Side-chain substitutions in a nanobody designed against a SiaC family protein

Our target is a SiaC family regulatory phosphoprotein domain-containing protein from Bacteroidota: MSPYVVQGTGETPGVVLDKEVGRFEFTGKSLPEDAKEFYGPILAWFDEYSTATNPQTILKMKMDYFNTASSKMLLEVFERIKTLHEAGSKVVIEWHYHEDDEDMYDAGQDYSDMIGVPFEFVSHQQAMA

Our starting binder is a nanobody of 122 residues: AVQLQASGGGFVQPGGSLRLSCAASGFSIYLQKMGWFRQAPGKEREFVSAISVRGGRTYYADSVKGRFTISRDNSKNTVYLQMNSLRAEDTATYYCAAVDLGRSFDSGEAYWGQGTQVTVSS

Structure prediction before any mutation:
């Protein structure tokens, strides 16, 4: 299946979904004007991916910010990961956060409690070159 | 319109109990962090308690730990504050607040409710 690649903007995340390389990644900020329109193709990609998954799927979440509409859509993305897990695939959601961002850490904990698949929390200090 | 309505305040003797409710309308609290704050006359608003989106984590100011319990019922779109062993220093207007998952209550993006008065008379 073809990769799904979208460049990030100041208001929409960068997205890479590539089965052959095994890369599943979100980066940046999410406050799209129409969250359903932005996330719809992403959900459809995962629905197709679920018919012939990799042995392991590691979804990397490197978000700096997301609004309420995006948080609801991200929940639907994570429900797709849960579906893979329940079907027997190995899954991990890597939740990246800056160590001083308690709100982002708490958000990841909330998603972990809601979804129930393995989360790995990765803290970052301010990036050095 | 987005509204948070706090209720359940009143007059109570020291050592008594009250249960505050905060009902949301115009939005769902399903993906919101919820909190309680209070403000006594002549003082700044202070943090009392907060609860995570699913209720798995709760936070309390040191001054209320062991006496107050925050809870939520997402099906009723409501957050609660059970206040036991009330003291005179608990006298204040109590406010509930909601903030999106991933945001801070002090970010300027929190929704604040109308307050409810709690008076603990000695």
């Amino acid at each position: 299946m073809s990769p799904y690649v979208v460049q990030g903007t100041g208001e929409t995340p960068g997205v890479v979904l590539d089965k052959e390389v095994g890369r599943f990644e979100f980066t940046g900020k999410s406050l799209p004007e129409d969250a359903k329109e932005f996330y719809g193709p992403i959900l459809a990609w995962f629905d197709e991916y679920s018919t012939a998954t990799n042995p392991q799927t590691i979804l990397k979440m490197k978000m700096d910010y997301f609004n309420t509409a995006s948080s609801k859509m991200l929940l639907e993305v994570f429900e797709r990961i849960k579906t893979l897990h329940e079907a027997g695939s190995k899954v991990v959601i890597e939740w990246h956060y800056h160590e001083d961002d308690e709100d982002m850490y708490d958000a990841g904990q909330d998603y972990s409690d809601m979804i129930g698949v393995p989360f790995e929390f990765v803290s970052h200090q301010q990036a050095m070159a | 319109a987005v509204q948070l309505q706090a209720s359940g305040g009143g007059f109570v003797q020291p050592g008594g109990s009250l249960r505050l409710s905060c009902a949301a309308s115009g939005f769902s609290i399903y993906l919101q962090k919820m909190g309680w704050f209070r403000q006594a006359p002549g003082k700044e608003r202070e943090f009392v308690s907060a609860i995570s989106v699913r209720g798995g984590r709760t936070y309390y100011a040191d001054s209320v730990k062991g006496r107050f319990t925050i809870s939520r019922d997402n099906s009723k779109n409501t957050v609660y504050l059970q206040m036991n062993s009330l003291r005179a220093e608990d006298t204040a207007t109590y406010y509930c607040a909601a903030v999106d998952l991933g945001r801070s209550f002090d970010s300027g993006e929190a929704y604040w409710g109308q307050g409810t008065q709690v008076t603990v008379s000695s």

The site is mostly helical. On one side, target loop residues Asp64, Tyr65 and Phe66 lead into a helix bearing Thr68, Ser71, Lys72 and Leu75. On the other, the acidic Asp103, Asp106, Asp110 and Asp113 lie among Met104, Ala107, Gln109, Tyr111 and Met114.

Numbering runs sequentially along each chain, without an antibody scheme. Every structure and change in binding here is predicted, not measured.

1. We begin with Gly102Lys in CDR3, and its predicted effect is reduced target engagement. Neither this candidate nor the starting design settles into a reliable pose, so contacts cannot tell us why. We keep Gly102.

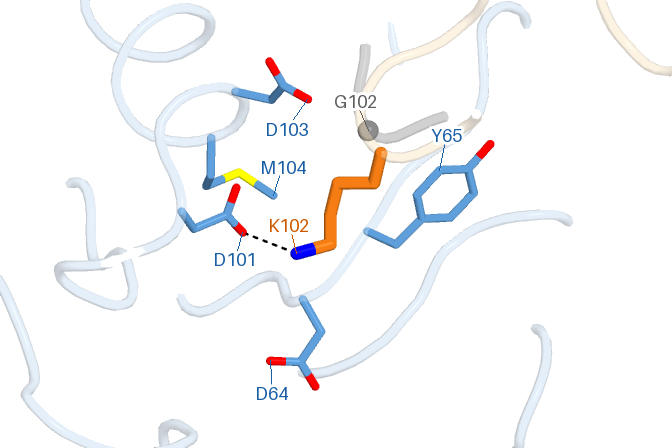
Gly102Lys near target Tyr65, Asp103 and Met104, with the old binder laid onto the new pose, the old residue gray, the new orange and target residues blue. The close-ups each come from a single predicted structure, whose polar contacts are dashed; the discussion ignores those that don't recur across predictions.

2. Next comes Arg54Ser in CDR2. All told, this variant is predicted to bind more strongly. We now have a defined pose, with Ser54 hydrogen-bonding to target Asp110 and Asp113. Arginine might seem the natural partner for two acids, but a short hydroxyl side chain probably fits better. This becomes the best design so far.

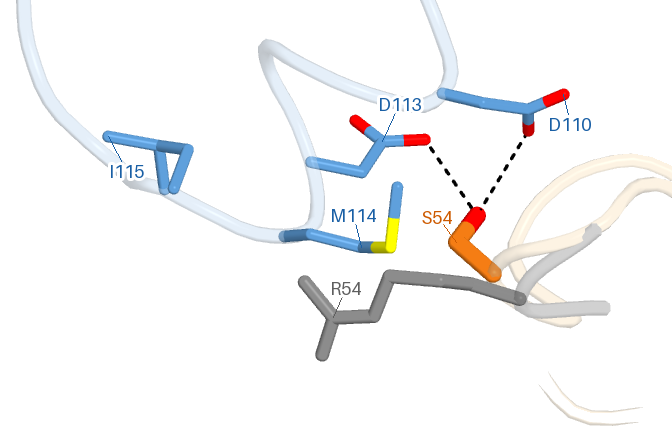
Arg54Ser beside target Asp110, Asp113 and Met114.

3. The Asp100Thr variant, altered in CDR3, is expected to engage the target more strongly than the best design so far. Both residues rest against target Thr68 and hydrogen-bond to it. The visible gain is elsewhere, a hydrogen bond from binder Glu109 to target Tyr65, so threonine may help by adjusting the loop. We carry it forward.

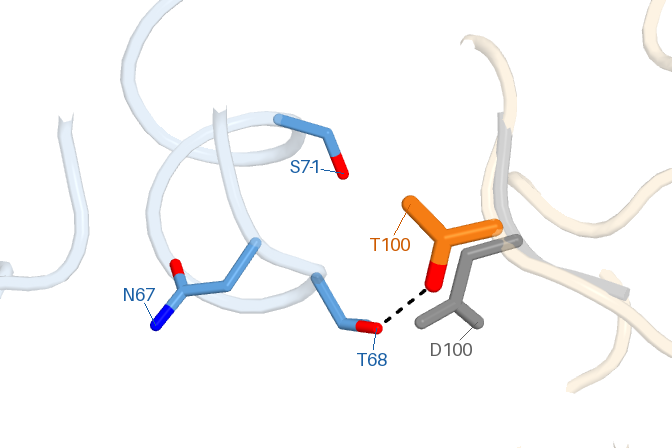
Asp100Thr beside target Asn67, Thr68 and Ser71.

4. For Val53Tyr/Tyr59Arg, both in CDR2, the modeled complex suggests much looser binding. Tyr53 retains valine's contacts with target Asp110 and Met114 and adds a hydrogen bond to the Met114 backbone, while position 59 only grazes the target either way. However, binder Ser54 loses its bond to Asp113, and binder Tyr30 leaves target Leu75. The larger ring may displace its neighbors, but we cannot separate the substitutions, and we keep neither.

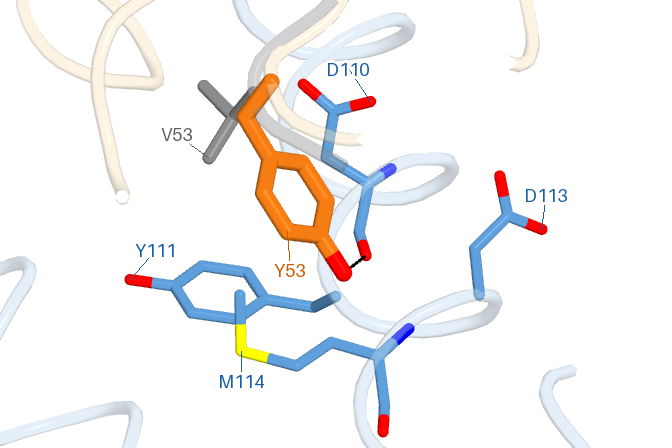
Val53Tyr among target Asp110, Tyr111, Asp113 and Met114.

5. With Gly102Thr in CDR3, the computed effect is weaker engagement. Glycine skims target Asp103, Met104 and Ala107, whereas threonine presses against Phe66 and Met104 and hydrogen-bonds to the Phe66 backbone. Those added contacts do not explain the loss. Since lysine also fares worse, the loop may need glycine's flexibility or small size.

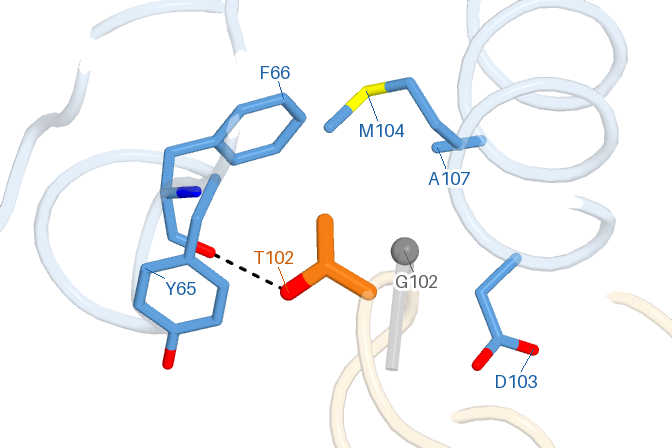
Gly102Thr near target Phe66, Asp103, Met104 and Ala107.

6. Now take Val53Lys in CDR2. Overall, this candidate is predicted to bind far more weakly. Valine lies against target Asp110 and Met114, but lysine leaves us no dependable pose to inspect. Despite the nearby acid, a long charged side chain is probably hard to accommodate.

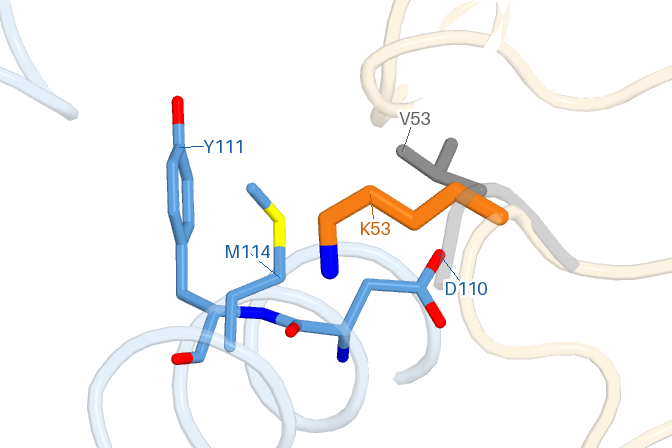
Val53Lys with target Asp110, Tyr111 and Met114.

7. The CDR3 variant Leu101Ile is modeled as engaging the target more strongly than the best design so far. Leucine contacts target Phe66, Ala107 and Tyr111; isoleucine keeps the last two and trades Phe66 for Asp110. The two have the same size, so branching nearer the backbone probably suits this largely hydrophobic patch. We adopt Ile101.

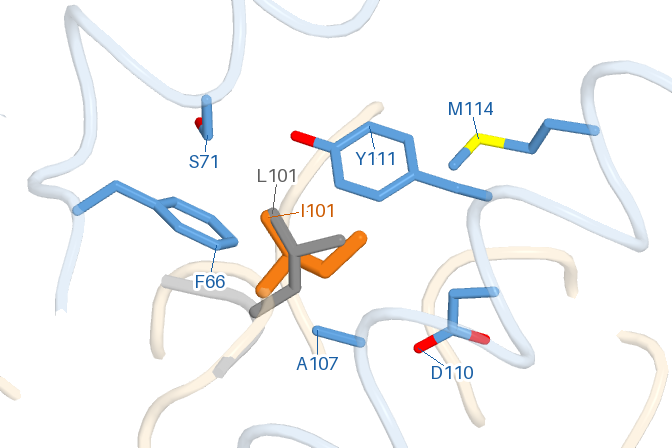
Leu101Ile among target Phe66, Ala107, Asp110 and Tyr111.

8. Modeling suggests that Ser54Arg in CDR2 loosens binding sharply. Arginine hydrogen-bonds to the backbone of target Asp113, where serine engages the side chain, and it reaches Met114, as does binder Tyr30. Meanwhile, binder Thr100 loses its hydrogen bond to target Thr68. Bulk here may shift the whole nanobody, and serine stays.

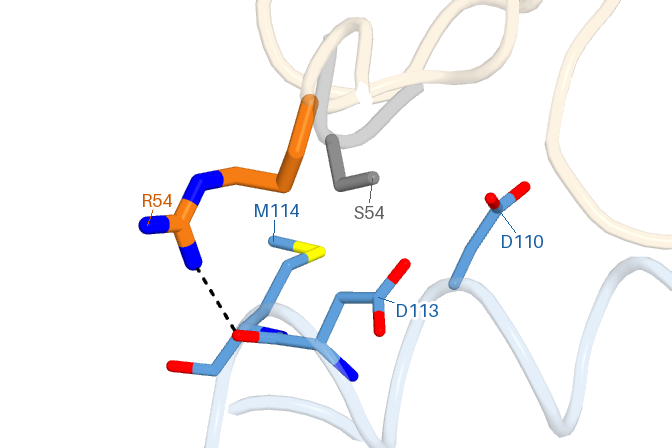
Ser54Arg beside target Asp110, Asp113 and Met114.

9. The predicted effect of Arg103Ala in CDR3 is reduced engagement. Arginine lies against target Tyr65, while alanine merely brushes the target's Asp103. A methyl group is presumably too short to cover the aromatic ring, so we retain arginine.

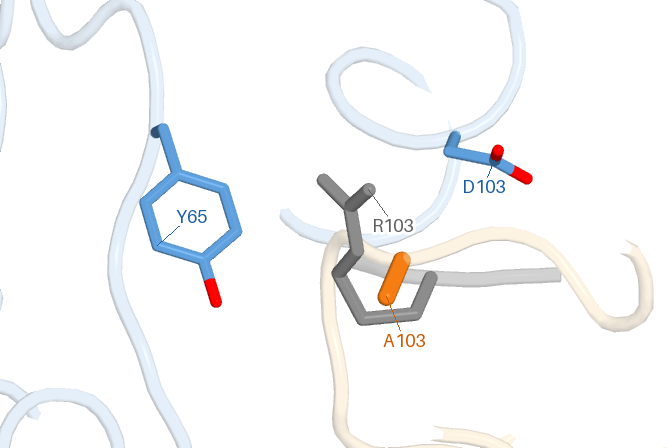
Arg103Ala with target Tyr65 and Asp103.

10. Val53Ala/Thr100Asp changes CDR2 and CDR3 together. All told, it is expected to bind more strongly. Ala53 gives up target Met114 but makes a backbone hydrogen bond to Asp110, and Asp100 keeps threonine's contacts with target Thr68. Binder Ser52 and Ser54 gain contacts with Asp110, and binder Ile101 reaches Phe66. Because threonine outperforms aspartate in candidate 3, a closer CDR2 fit through alanine is plausible, though never tested alone. Both substitutions go forward.

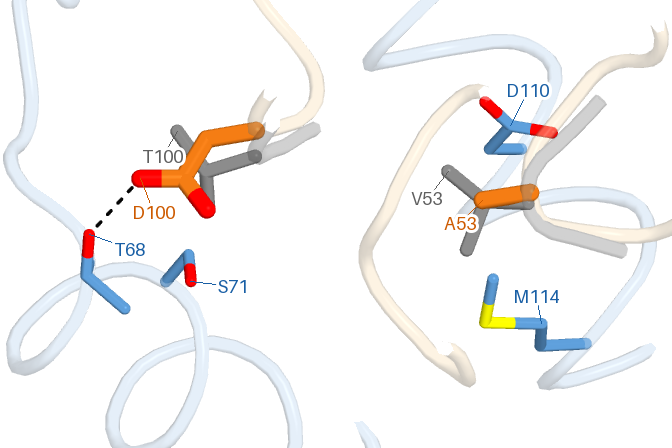
Val53Ala/Thr100Asp with target Thr68, Ser71, Asp110 and Met114.

11. The Lys33Gly variant, altered in CDR1, is computed to engage less strongly than the best design so far. Lysine's salt bridge to target Asp103 disappears, and glycine offers no lasting contact. Binder Arg57 also loses its salt bridge to Asp113 and its packing against Gln109, while binder Leu31 trades target Ser71 for Leu75. Lys33 seems to steady the wider interface, and it stays.

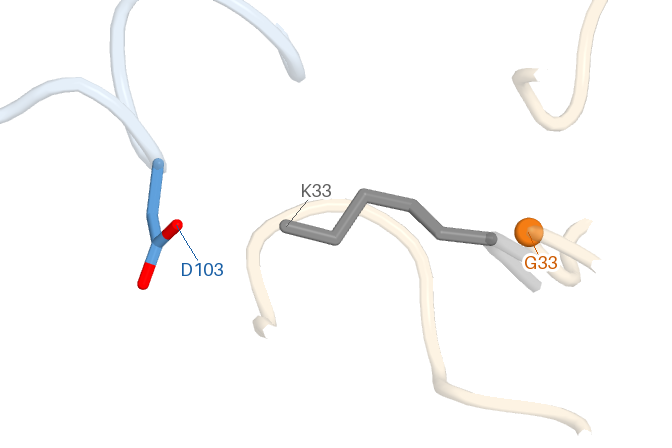
Lys33Gly opposite target Asp103.

12. For Tyr59Asp/Asp100Thr, in CDR2 and CDR3, the modeled complex suggests tighter binding. Position 59 loses its glancing contact with target Asp106, and position 100 holds target Thr68 as before, so the contacts offer little explanation. Threonine's advantage in candidate 3 may recur, but the contribution of Asp59 is unknown. We keep both.

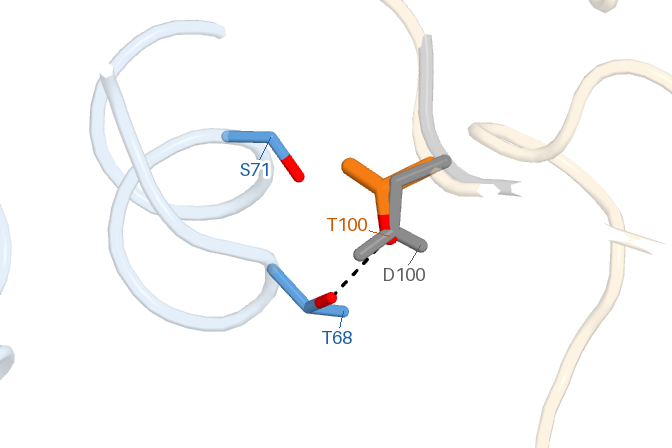
Asp100Thr beside target Thr68 and Ser71.

13. With Ser54Asn/Glu109Met, again in CDR2 and CDR3, predicted engagement is greatly reduced. Asn54 still holds target Asp113 but lacks serine's contacts with Asp110 and Met114, and Met109 lacks glutamate's hydrogen bond to target Tyr65. Binder Ser52 loses its bond to Asp110 and Ile101 leaves Phe66, although binder Ser104 gains a backbone hydrogen bond to target Asp103. Either substitution could be responsible, and neither is kept.

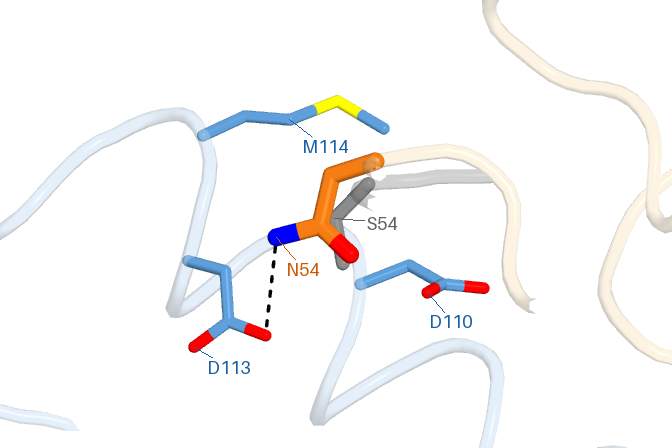
Ser54Asn beside target Asp110, Asp113 and Met114.

14. Consider Arg57Gln/Ile101Tyr, in the same two loops. Taken together, these are predicted to weaken binding severely, and no trustworthy pose emerges. Glutamine cannot reproduce arginine's salt bridges to target Asp110 and Asp113, and tyrosine may crowd isoleucine's place among Phe66, Ala107 and Tyr111. Both explanations are inferences, and we set the pair aside.

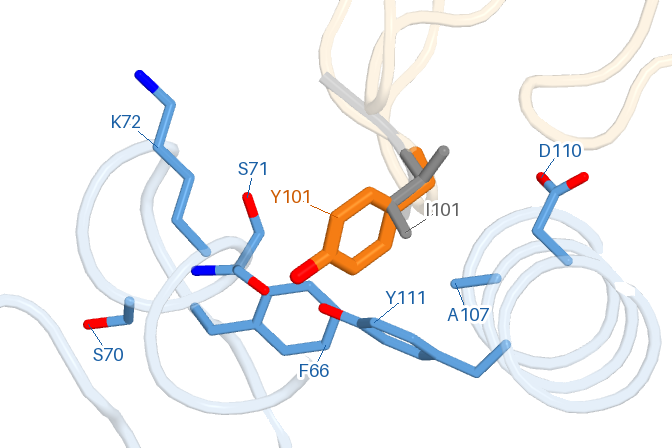
Ile101Tyr near target Phe66, Ser71, Ala107 and Tyr111, with the variant laid onto the earlier design's pose.

15. The CDR2 variant Arg57Met is expected to engage about as strongly as the best design so far. Methionine still leans on target Gln109, but forfeits both salt bridges and the hydrogen bonds to Gln109 and the Asp106 backbone. Those polar contacts may barely repay the cost of shedding water. This also casts suspicion on Tyr101 in candidate 14, without isolating it. Arg57 stays.

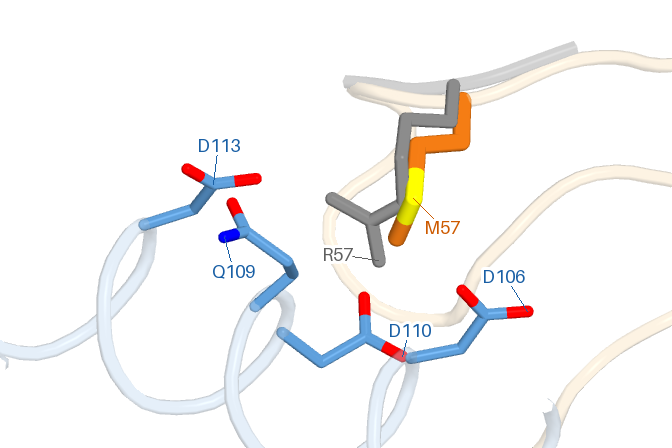
Arg57Met near target Asp106, Gln109, Asp110 and Asp113.

The best design overall is candidate 12, which carries Val53Ala/Arg54Ser/Tyr59Asp/Asp100Thr/Leu101Ile and is predicted to bind far better than the start, with a well-defined interface.

Here is its sequence: AVQLQASGGGFVQPGGSLRLSCAASGFSIYLQKMGWFRQAPGKEREFVSAISASGGRTDYADSVKGRFTISRDNSKNTVYLQMNSLRAEDTATYYCAAVTIGRSFDSGEAYWGQGTQVTVSS

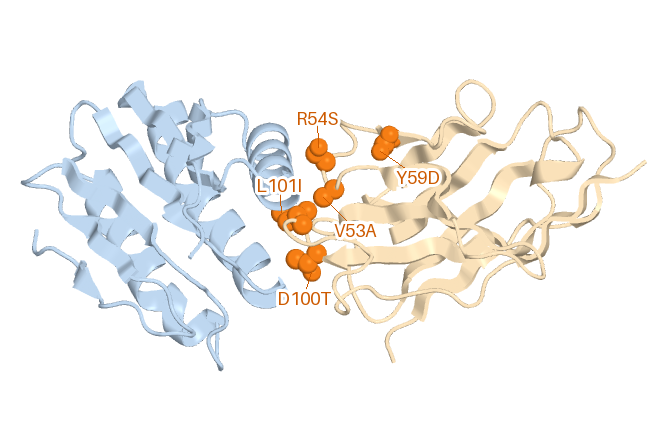
The whole final complex, with the target pale blue, the binder pale orange and side chains that differ from the start as orange spheres.

So what does this target want? Around its Asp110 and Asp113, the predictions favor small CDR2 residues that hydrogen-bond at close range: serine at 54, alongside Ser52 and probably alanine at 53. In CDR3, they favor threonine at 100 against target Thr68, isoleucine at 101 in the hydrophobic patch, glycine at 102, and arginine at 103 against target Tyr65, which binder Glu109 also contacts. In CDR1, they favor lysine at 33 opposite target Asp103, while Tyr30 and Leu31 supply packing that these candidates do not test.

The predictions argue against long or bulky side chains at 53 and 54, against replacing Gly102 or shortening Lys33 or Arg103, and tentatively against an aromatic ring at 101. Although the site is acidic, they reward positive charge only in particular places: it appears useful at 33, dispensable at 57, and no remedy for a poor fit at 53 or 54.